# Changing a nanobody against an archaeal MCM protein

The target was the archaeal minichromosome maintenance protein MCM: MDDFDFDKLMEIQRMTASRIRQESEVDNKIKILDILNDLTTRPGKKIQVEAVILEGAAQGLAESEVLATLDALTSDGMLIKPDIGYVQLS

The starting nanobody, numbered sequentially along its chain, was: EVQLVESGGGLVQPGGSLTLSCAASGSISSLILVAWYRQAPGKKRELVAGIFRGGNTFYMDSVKGRFTISRDNAKNSVYLQMNSLRAEDTAVYYCAARDSAGPGKTYWGQGTLVTVSS

Predicted starting complex, target first:
Amino acid sequence: MDDFDFDKLMEIQRMTASRIRQESEVDNKIKILDILNDLTTRPGKKIQVEAVILEGAAQGLAESEVLATLDALTSDGMLIKPDIGYVQLS
Amino acid sequence: EVQLVESGGGLVQPGGSLTLSCAASGSISSLILVAWYRQAPGKKRELVAGIFRGGNTFYMDSVKGRFTISRDNAKNSVYLQMNSLRAEDTAVYYCAARDSAGPGKTYWGQGTLVTVSS
């Protein structure tokens, strides 16, 4: 008997996956900000993106997650990109 | 384990001010970062502002100059002073924190509603 709406089940699964991804992105922002705060030993210091990738890996973040998070933080206005390969806390 | 409780939300006219509070059940000095997020209906939760244990702060562009985050260790609380409020600031505001212990868990409050409307 196929009384259960399979399309409804798939929609519920998509909504759940979207919520989990959204919560993961929020946690990644805080982790990356922690890393940048530790690396920024003086105001206005430029931080190499590769240094952030290395520290992110130590915290279980893939390189793609670090890069995506840096872009999101830049779009939010919390970072700037002063040069190619660098980020800086705003 | 840390529990966070937000308060201070409410209805306010555009141009008005509100102060949000985030009270922690454990010592706030063990928290390396305390931040405010907000979420409007149908939108992604967004990081608004934060304060590190060392006192450094950060803000999203749209709130810079209008919002100020501060910490009072004696009261075990973090505050978000919101001035010059706009309709676009309407959201449920969440306090979030990270501690230095364990696998880097993020703790969340239940949220407080801010409505900016005429």

All structures and effects on binding were computed, and none was tested experimentally.

Trial 1. The binder carrying G to F at position 104 was predicted to underperform the starting design. This CDR3 glycine had no steady target contact, yet phenylalanine left the binder without a reliable pose. The loop may have needed a small or flexible residue there.

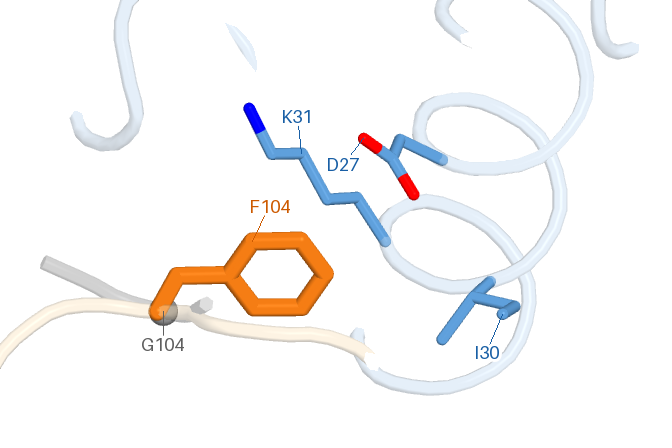
G to F at position 104, with the old residue gray, the new one orange, and target D27, I30 and K31 blue. The close-ups each come from a single predicted structure, whose polar contacts are dashed; some don't hold up in repeat predictions, and the text doesn't count them.

Trial 2. With G to N at position 102, the binder was expected to bind about as before. Neither residue at this CDR3 site touched the target consistently, and the starting design remained the current lead.

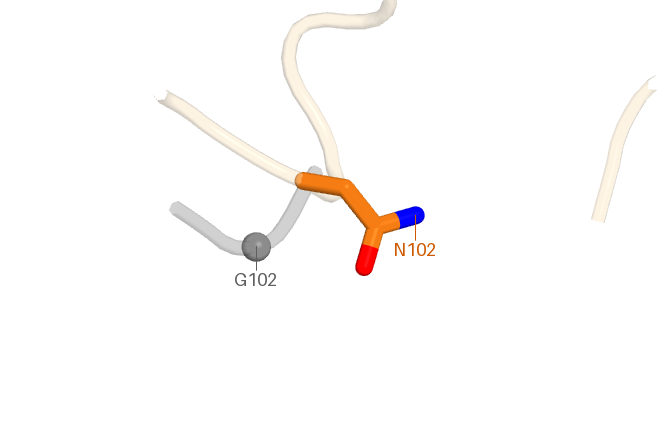
G to N at position 102, with no target residue close enough to draw.

Trial 3. Changing F to L at position 52 and T to I at position 106 made the binder less potent in the prediction. In CDR2, F52 had rested against target L33 and N37, while T106 in CDR3 had hydrogen-bonded to target D27. No dependable pose emerged, and losing either the ring or the hydroxyl could have been responsible.

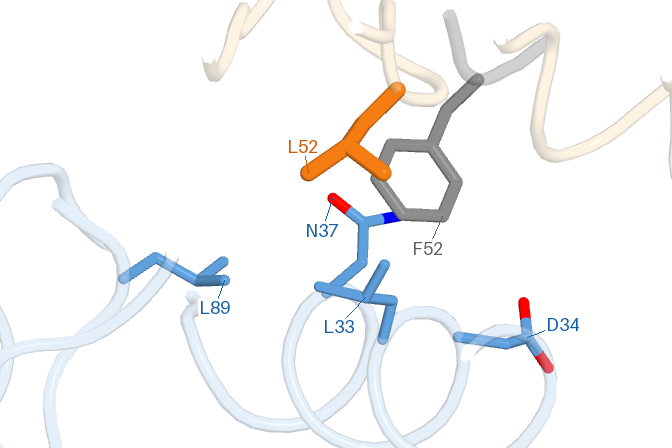
F to L at position 52, with target L33, D34, N37 and L89.

Trial 4. The form with F to Q at position 52 and F to K at position 58 was modelled as performing worse than the current lead. These CDR2 rings had together covered target L33, N37 and M78. Their polar replacements probably suited that largely greasy patch poorly, and the binder's placement became uncertain.

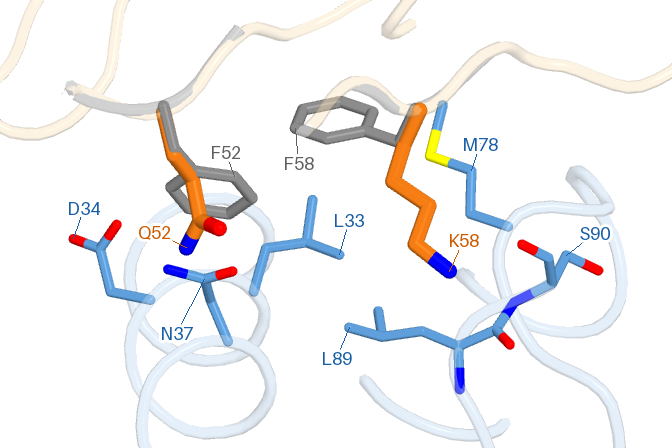
F to Q at position 52 and F to K at position 58, laid onto the earlier pose near target L33, N37 and M78.

Trial 5. Here is what Y to F at position 59 did: it raised predicted affinity, giving a new current lead. With or without its hydroxyl, this CDR2 ring only grazed target G77 and M78, so the contacts did not explain the gain.

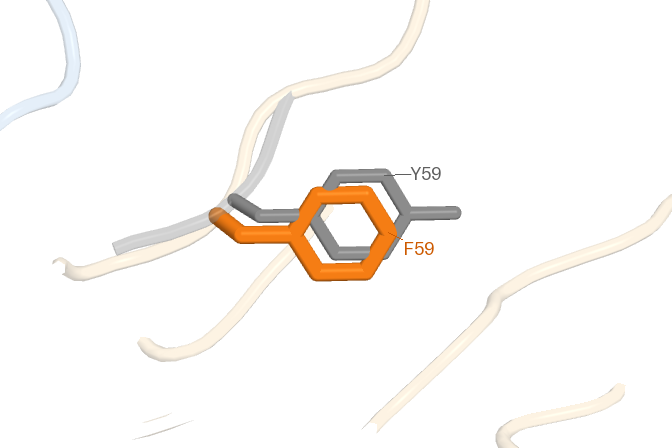
Y to F at position 59, with no target residue near enough to show.

Trial 6. Checked computationally, T to N at position 106 looked like a large downgrade. Threonine had hydrogen-bonded to target D27, whereas asparagine gave no convincing pose. Both are polar, which suggested that reach and geometry mattered as well as polarity.

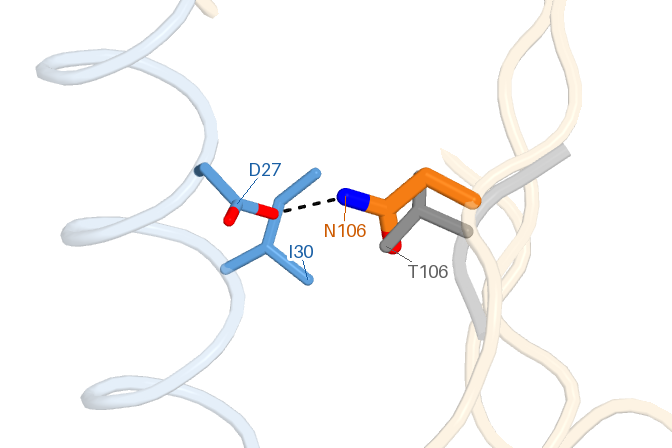
T to N at position 106, with target D27 and I30.

Trial 7. The binder carrying F to Y at position 52 and G to N at position 102 was predicted to underperform the current lead. F52 had lain against target L33, D34 and N37, and G102 had brushed target Q59, but the variant could not be placed reliably. Since the change at 102 had been neutral in the starting design, the added hydroxyl at 52 was the likelier cause.

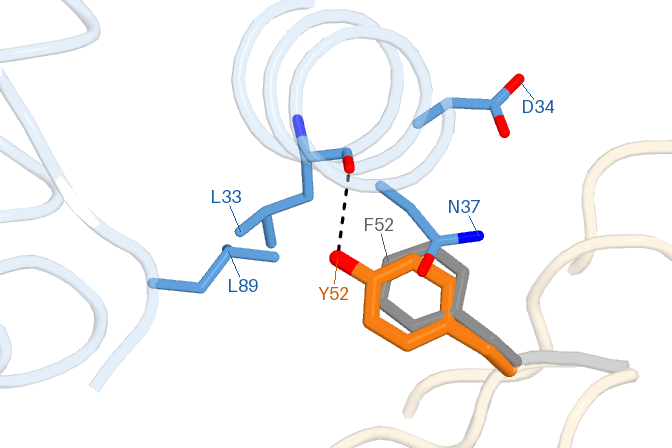
F to Y at position 52, with target L33, D34, N37 and L89.

Trial 8. With F to D at position 58, the binder was expected to bind far less readily. The ring had sat against target L33 and M78, and no clear pose survived its replacement. Burying a charge against those hydrophobic side chains would probably be costly.

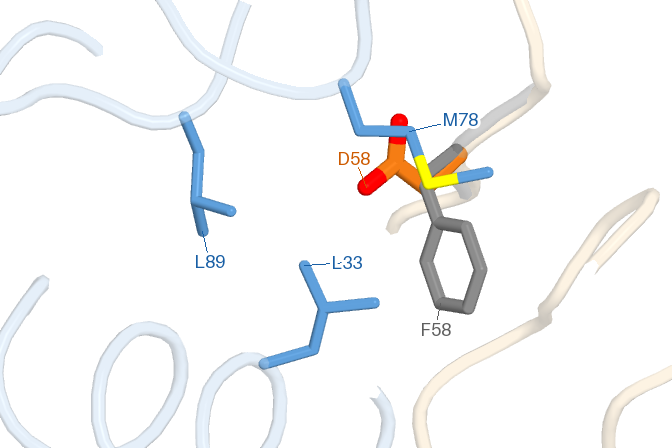
F to D at position 58, laid onto the earlier pose beside target L33, M78 and L89.

Trial 9. Changing L to A at position 33 and S to A at position 100 sharply reduced predicted potency. The binder's L33, in CDR1, had leaned on target I30, while its S100, in CDR3, had no lasting contact. The pose became uncertain, plausibly because alanine could not reach I30, though neither change was tried alone.

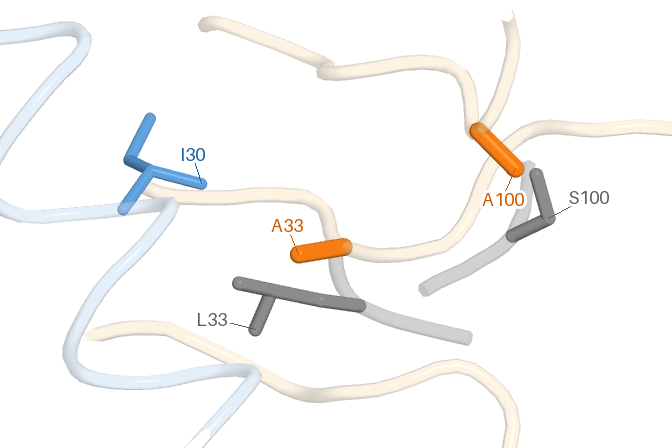
L to A at position 33 and S to A at position 100, with target I30.

Trial 10. The form with F to Y at position 59 and T to Q at position 106 was modelled as performing far better, and became the current lead. The restored Y59 still only grazed target G77 and M78. Where T106 had hydrogen-bonded to target D27, Q106 bonded to that residue's backbone, nestled against target V26 and made a backbone-to-backbone hydrogen bond with target S24. The pose shifted too. Framework residues Y37 and W108 left target V26, Y37 gained a hydrogen bond to target D27, the binder's R98 met V26, and its E1 approached the like-charged target E23. Only Q106 now distinguished this design from the start, so the gain over the start belonged to glutamine, perhaps through its longer polar reach.

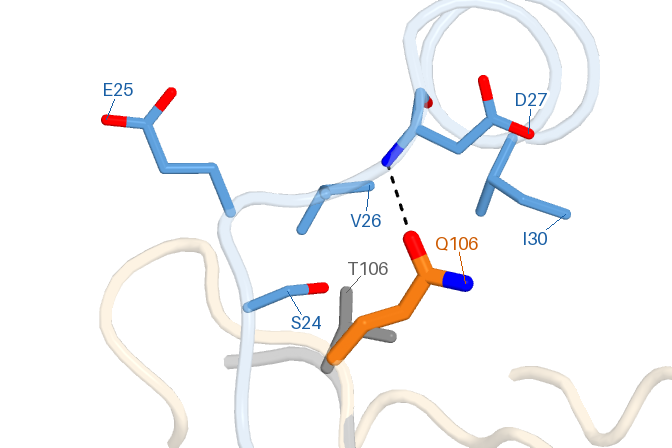
T to Q at position 106, with the old binder laid onto the new pose near target S24, V26 and D27.

Trial 11. Together, N to S at position 56 and R to W at position 98 greatly lowered predicted affinity. N56 in CDR2 had hydrogen-bonded to target N37, while R98 in CDR3 had touched target V26 and I30 and formed a salt bridge with D34. No trustworthy pose remained. Serine's shorter reach, the lost charge or tryptophan's bulk could each have contributed.

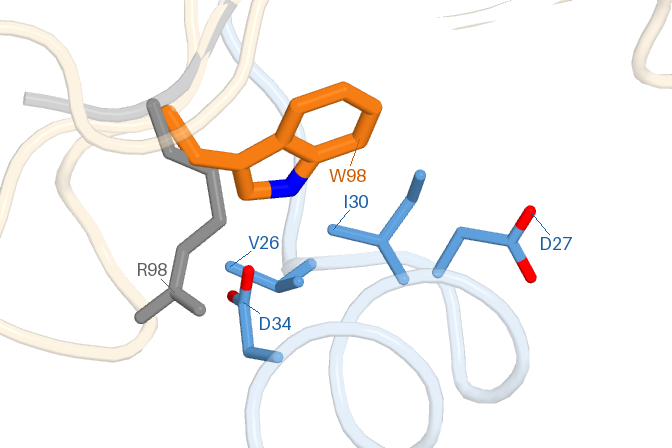
R to W at position 98, laid onto the earlier pose with target V26, D27, I30 and D34.

Trial 12. In silico, A to E at position 35 looked like a major downgrade. This CDR1 alanine had lightly touched target I30, and glutamate left the placement unresolved. A larger, charged group probably fitted poorly beside that hydrophobic residue.

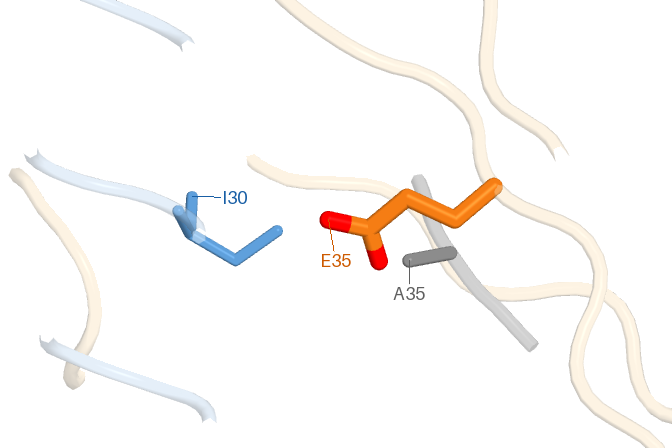
A to E at position 35, with target I30.

Trial 13. The binder carrying Q to W at position 106 was predicted to fall far short of the current lead. Glutamine had engaged target S24, V26 and D27, whereas tryptophan yielded no reliable pose. Its rigid rings presumably could not reproduce the slender amide's fit along the target backbone.

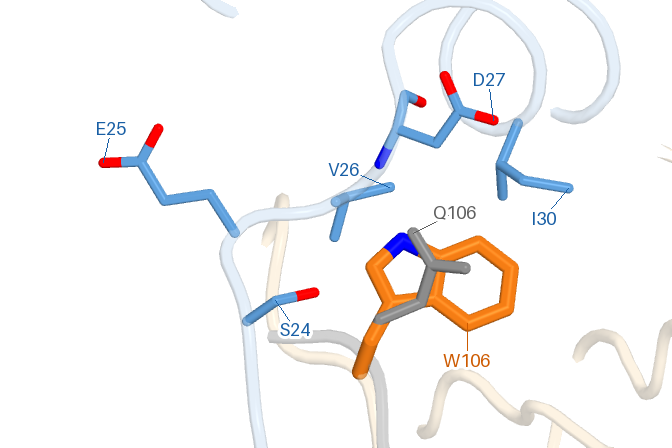
Q to W at position 106, laid onto the earlier pose near target S24, V26 and D27.

Trial 14. With Y to L at position 59, the binder was expected to bind much less readily. Leucine skimmed target G77 and M78 as tyrosine had, plus D76, but the pose moved. In the framework, Y37 traded its bond to target D27 for contact with V26, L47 lost target K29, K44 met target Q22, and E1 left target E23. An aromatic ring at 59 may have supported the interface indirectly.

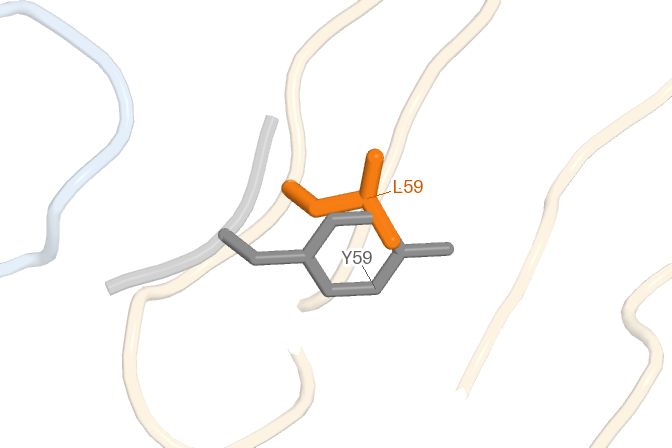
Y to L at position 59, with no target residue close enough to draw.

Trial 15. Changing G to D at position 102 made the binder more potent in the prediction, and this became the current lead. Neither glycine nor aspartate held a steady target contact, leaving the improvement unexplained.

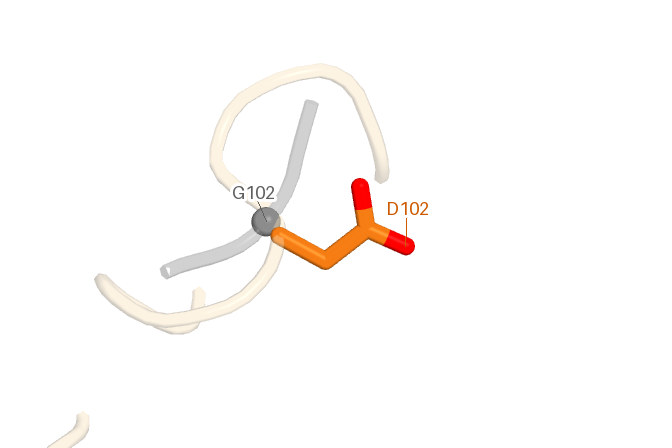
G to D at position 102, with the old binder laid onto the new pose and no target residue near enough to show.

Trial 16. The form with G to L at position 104 and Q to Y at position 106 was modelled as performing far worse than the current lead. G104 had brushed target S24, E25 and V26, while leucine made no stable contact. Y106 lay against target I30 without glutamine's hydrogen bonds. In the shifted pose, the binder's Y37, L47 and R98 lost target I30, K29 and V26, respectively. Extra bulk at either site may have displaced the loop.

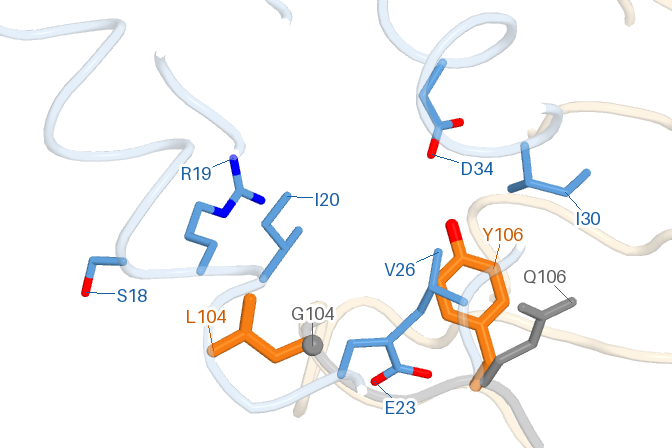
G to L at position 104 and Q to Y at position 106, with the old binder laid onto the new pose near target E23, V26 and I30.

Trial 17. Together, D to N at position 102 and Q to E at position 106 steeply lowered computed affinity. Position 102 still had no steady contact. E106 lost glutamine's interactions and put a negative charge near target D27. The binder's Y37 and R98 lost hydrogen bonds to target D27 and Q59, and its L47 left target K29, although R98 gained target I30. Repulsion was a plausible cause, but giving up D102 may also have mattered.

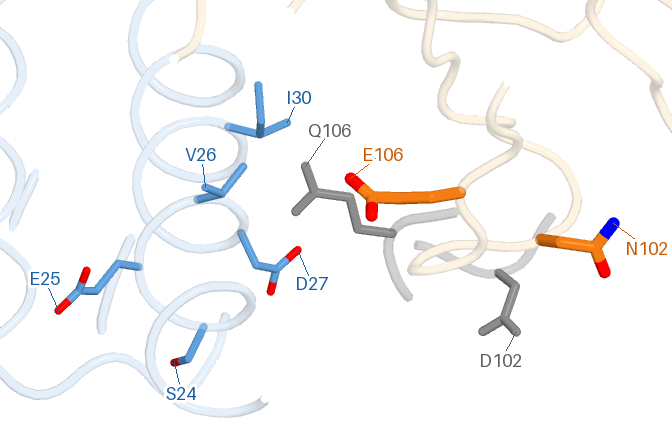
D to N at position 102 and Q to E at position 106, with target S24, E25, V26 and D27.

Trial 18. Checked computationally, L to I at position 33 looked like a wash, and the current lead stayed. Both hydrophobic side chains rested on target I30, suggesting that either shape served, although the binder's Y37 lost its own contact with I30.

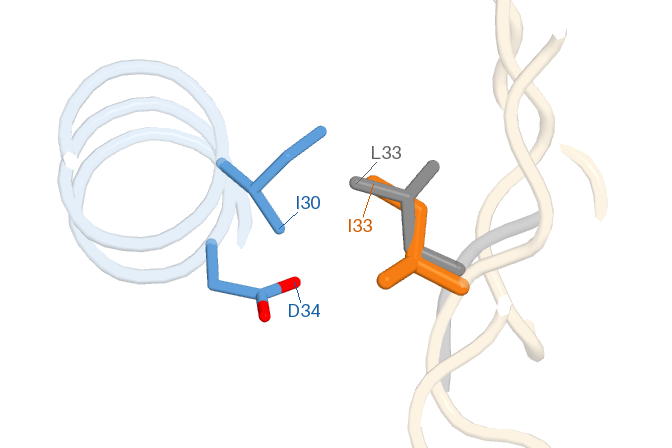
L to I at position 33, with target I30 and D34.

The best design came from trial 15 and was predicted to bind far better than the start. It carried G to D at position 102 and T to Q at position 106: EVQLVESGGGLVQPGGSLTLSCAASGSISSLILVAWYRQAPGKKRELVAGIFRGGNTFYMDSVKGRFTISRDNAKNSVYLQMNSLRAEDTAVYYCAARDSADPGKQYWGQGTLVTVSS

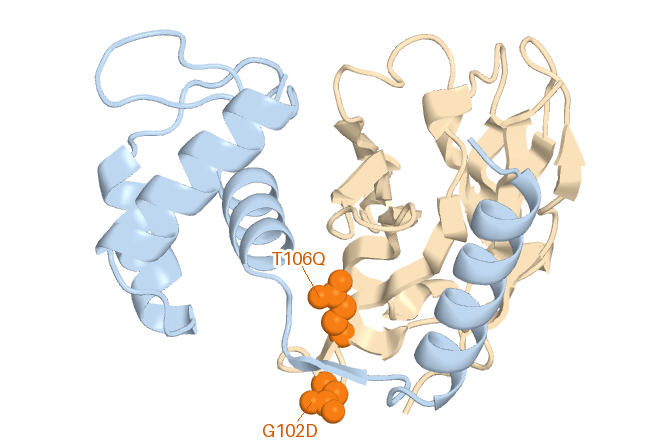
The final complex, with the target pale blue, the binder pale orange and the side chains that differ from the start as orange spheres.

Against this target, the predictions favored hydrophobic contact backed by well-placed polar groups. The binder's F52 and F58 covered the patch around target L33 and M78, its L47 met target K29, I30 and M78, and leucine or isoleucine at binder position 33 covered I30. Among the polar links, binder N56 paired with target N37, R98 with target D34 and Q59, and Y37 with target D27. At the edges, binder D61 and K64 held the backbone of target D76 and G77, while Y107 and W108 met target Q22 to S24, though none of those four was varied.

The clearest predicted preference was for glutamine at binder position 106, a long, neutral side chain that could bond to the target backbone. The models also favored an aromatic ring at 59, small residues at 35 and 104, and, for unclear reasons, aspartate at 102. They disfavored designs that put charge against the hydrophobic patch, replaced F52, changed N56 and R98 together, or placed asparagine, an aromatic ring or an acid at 106.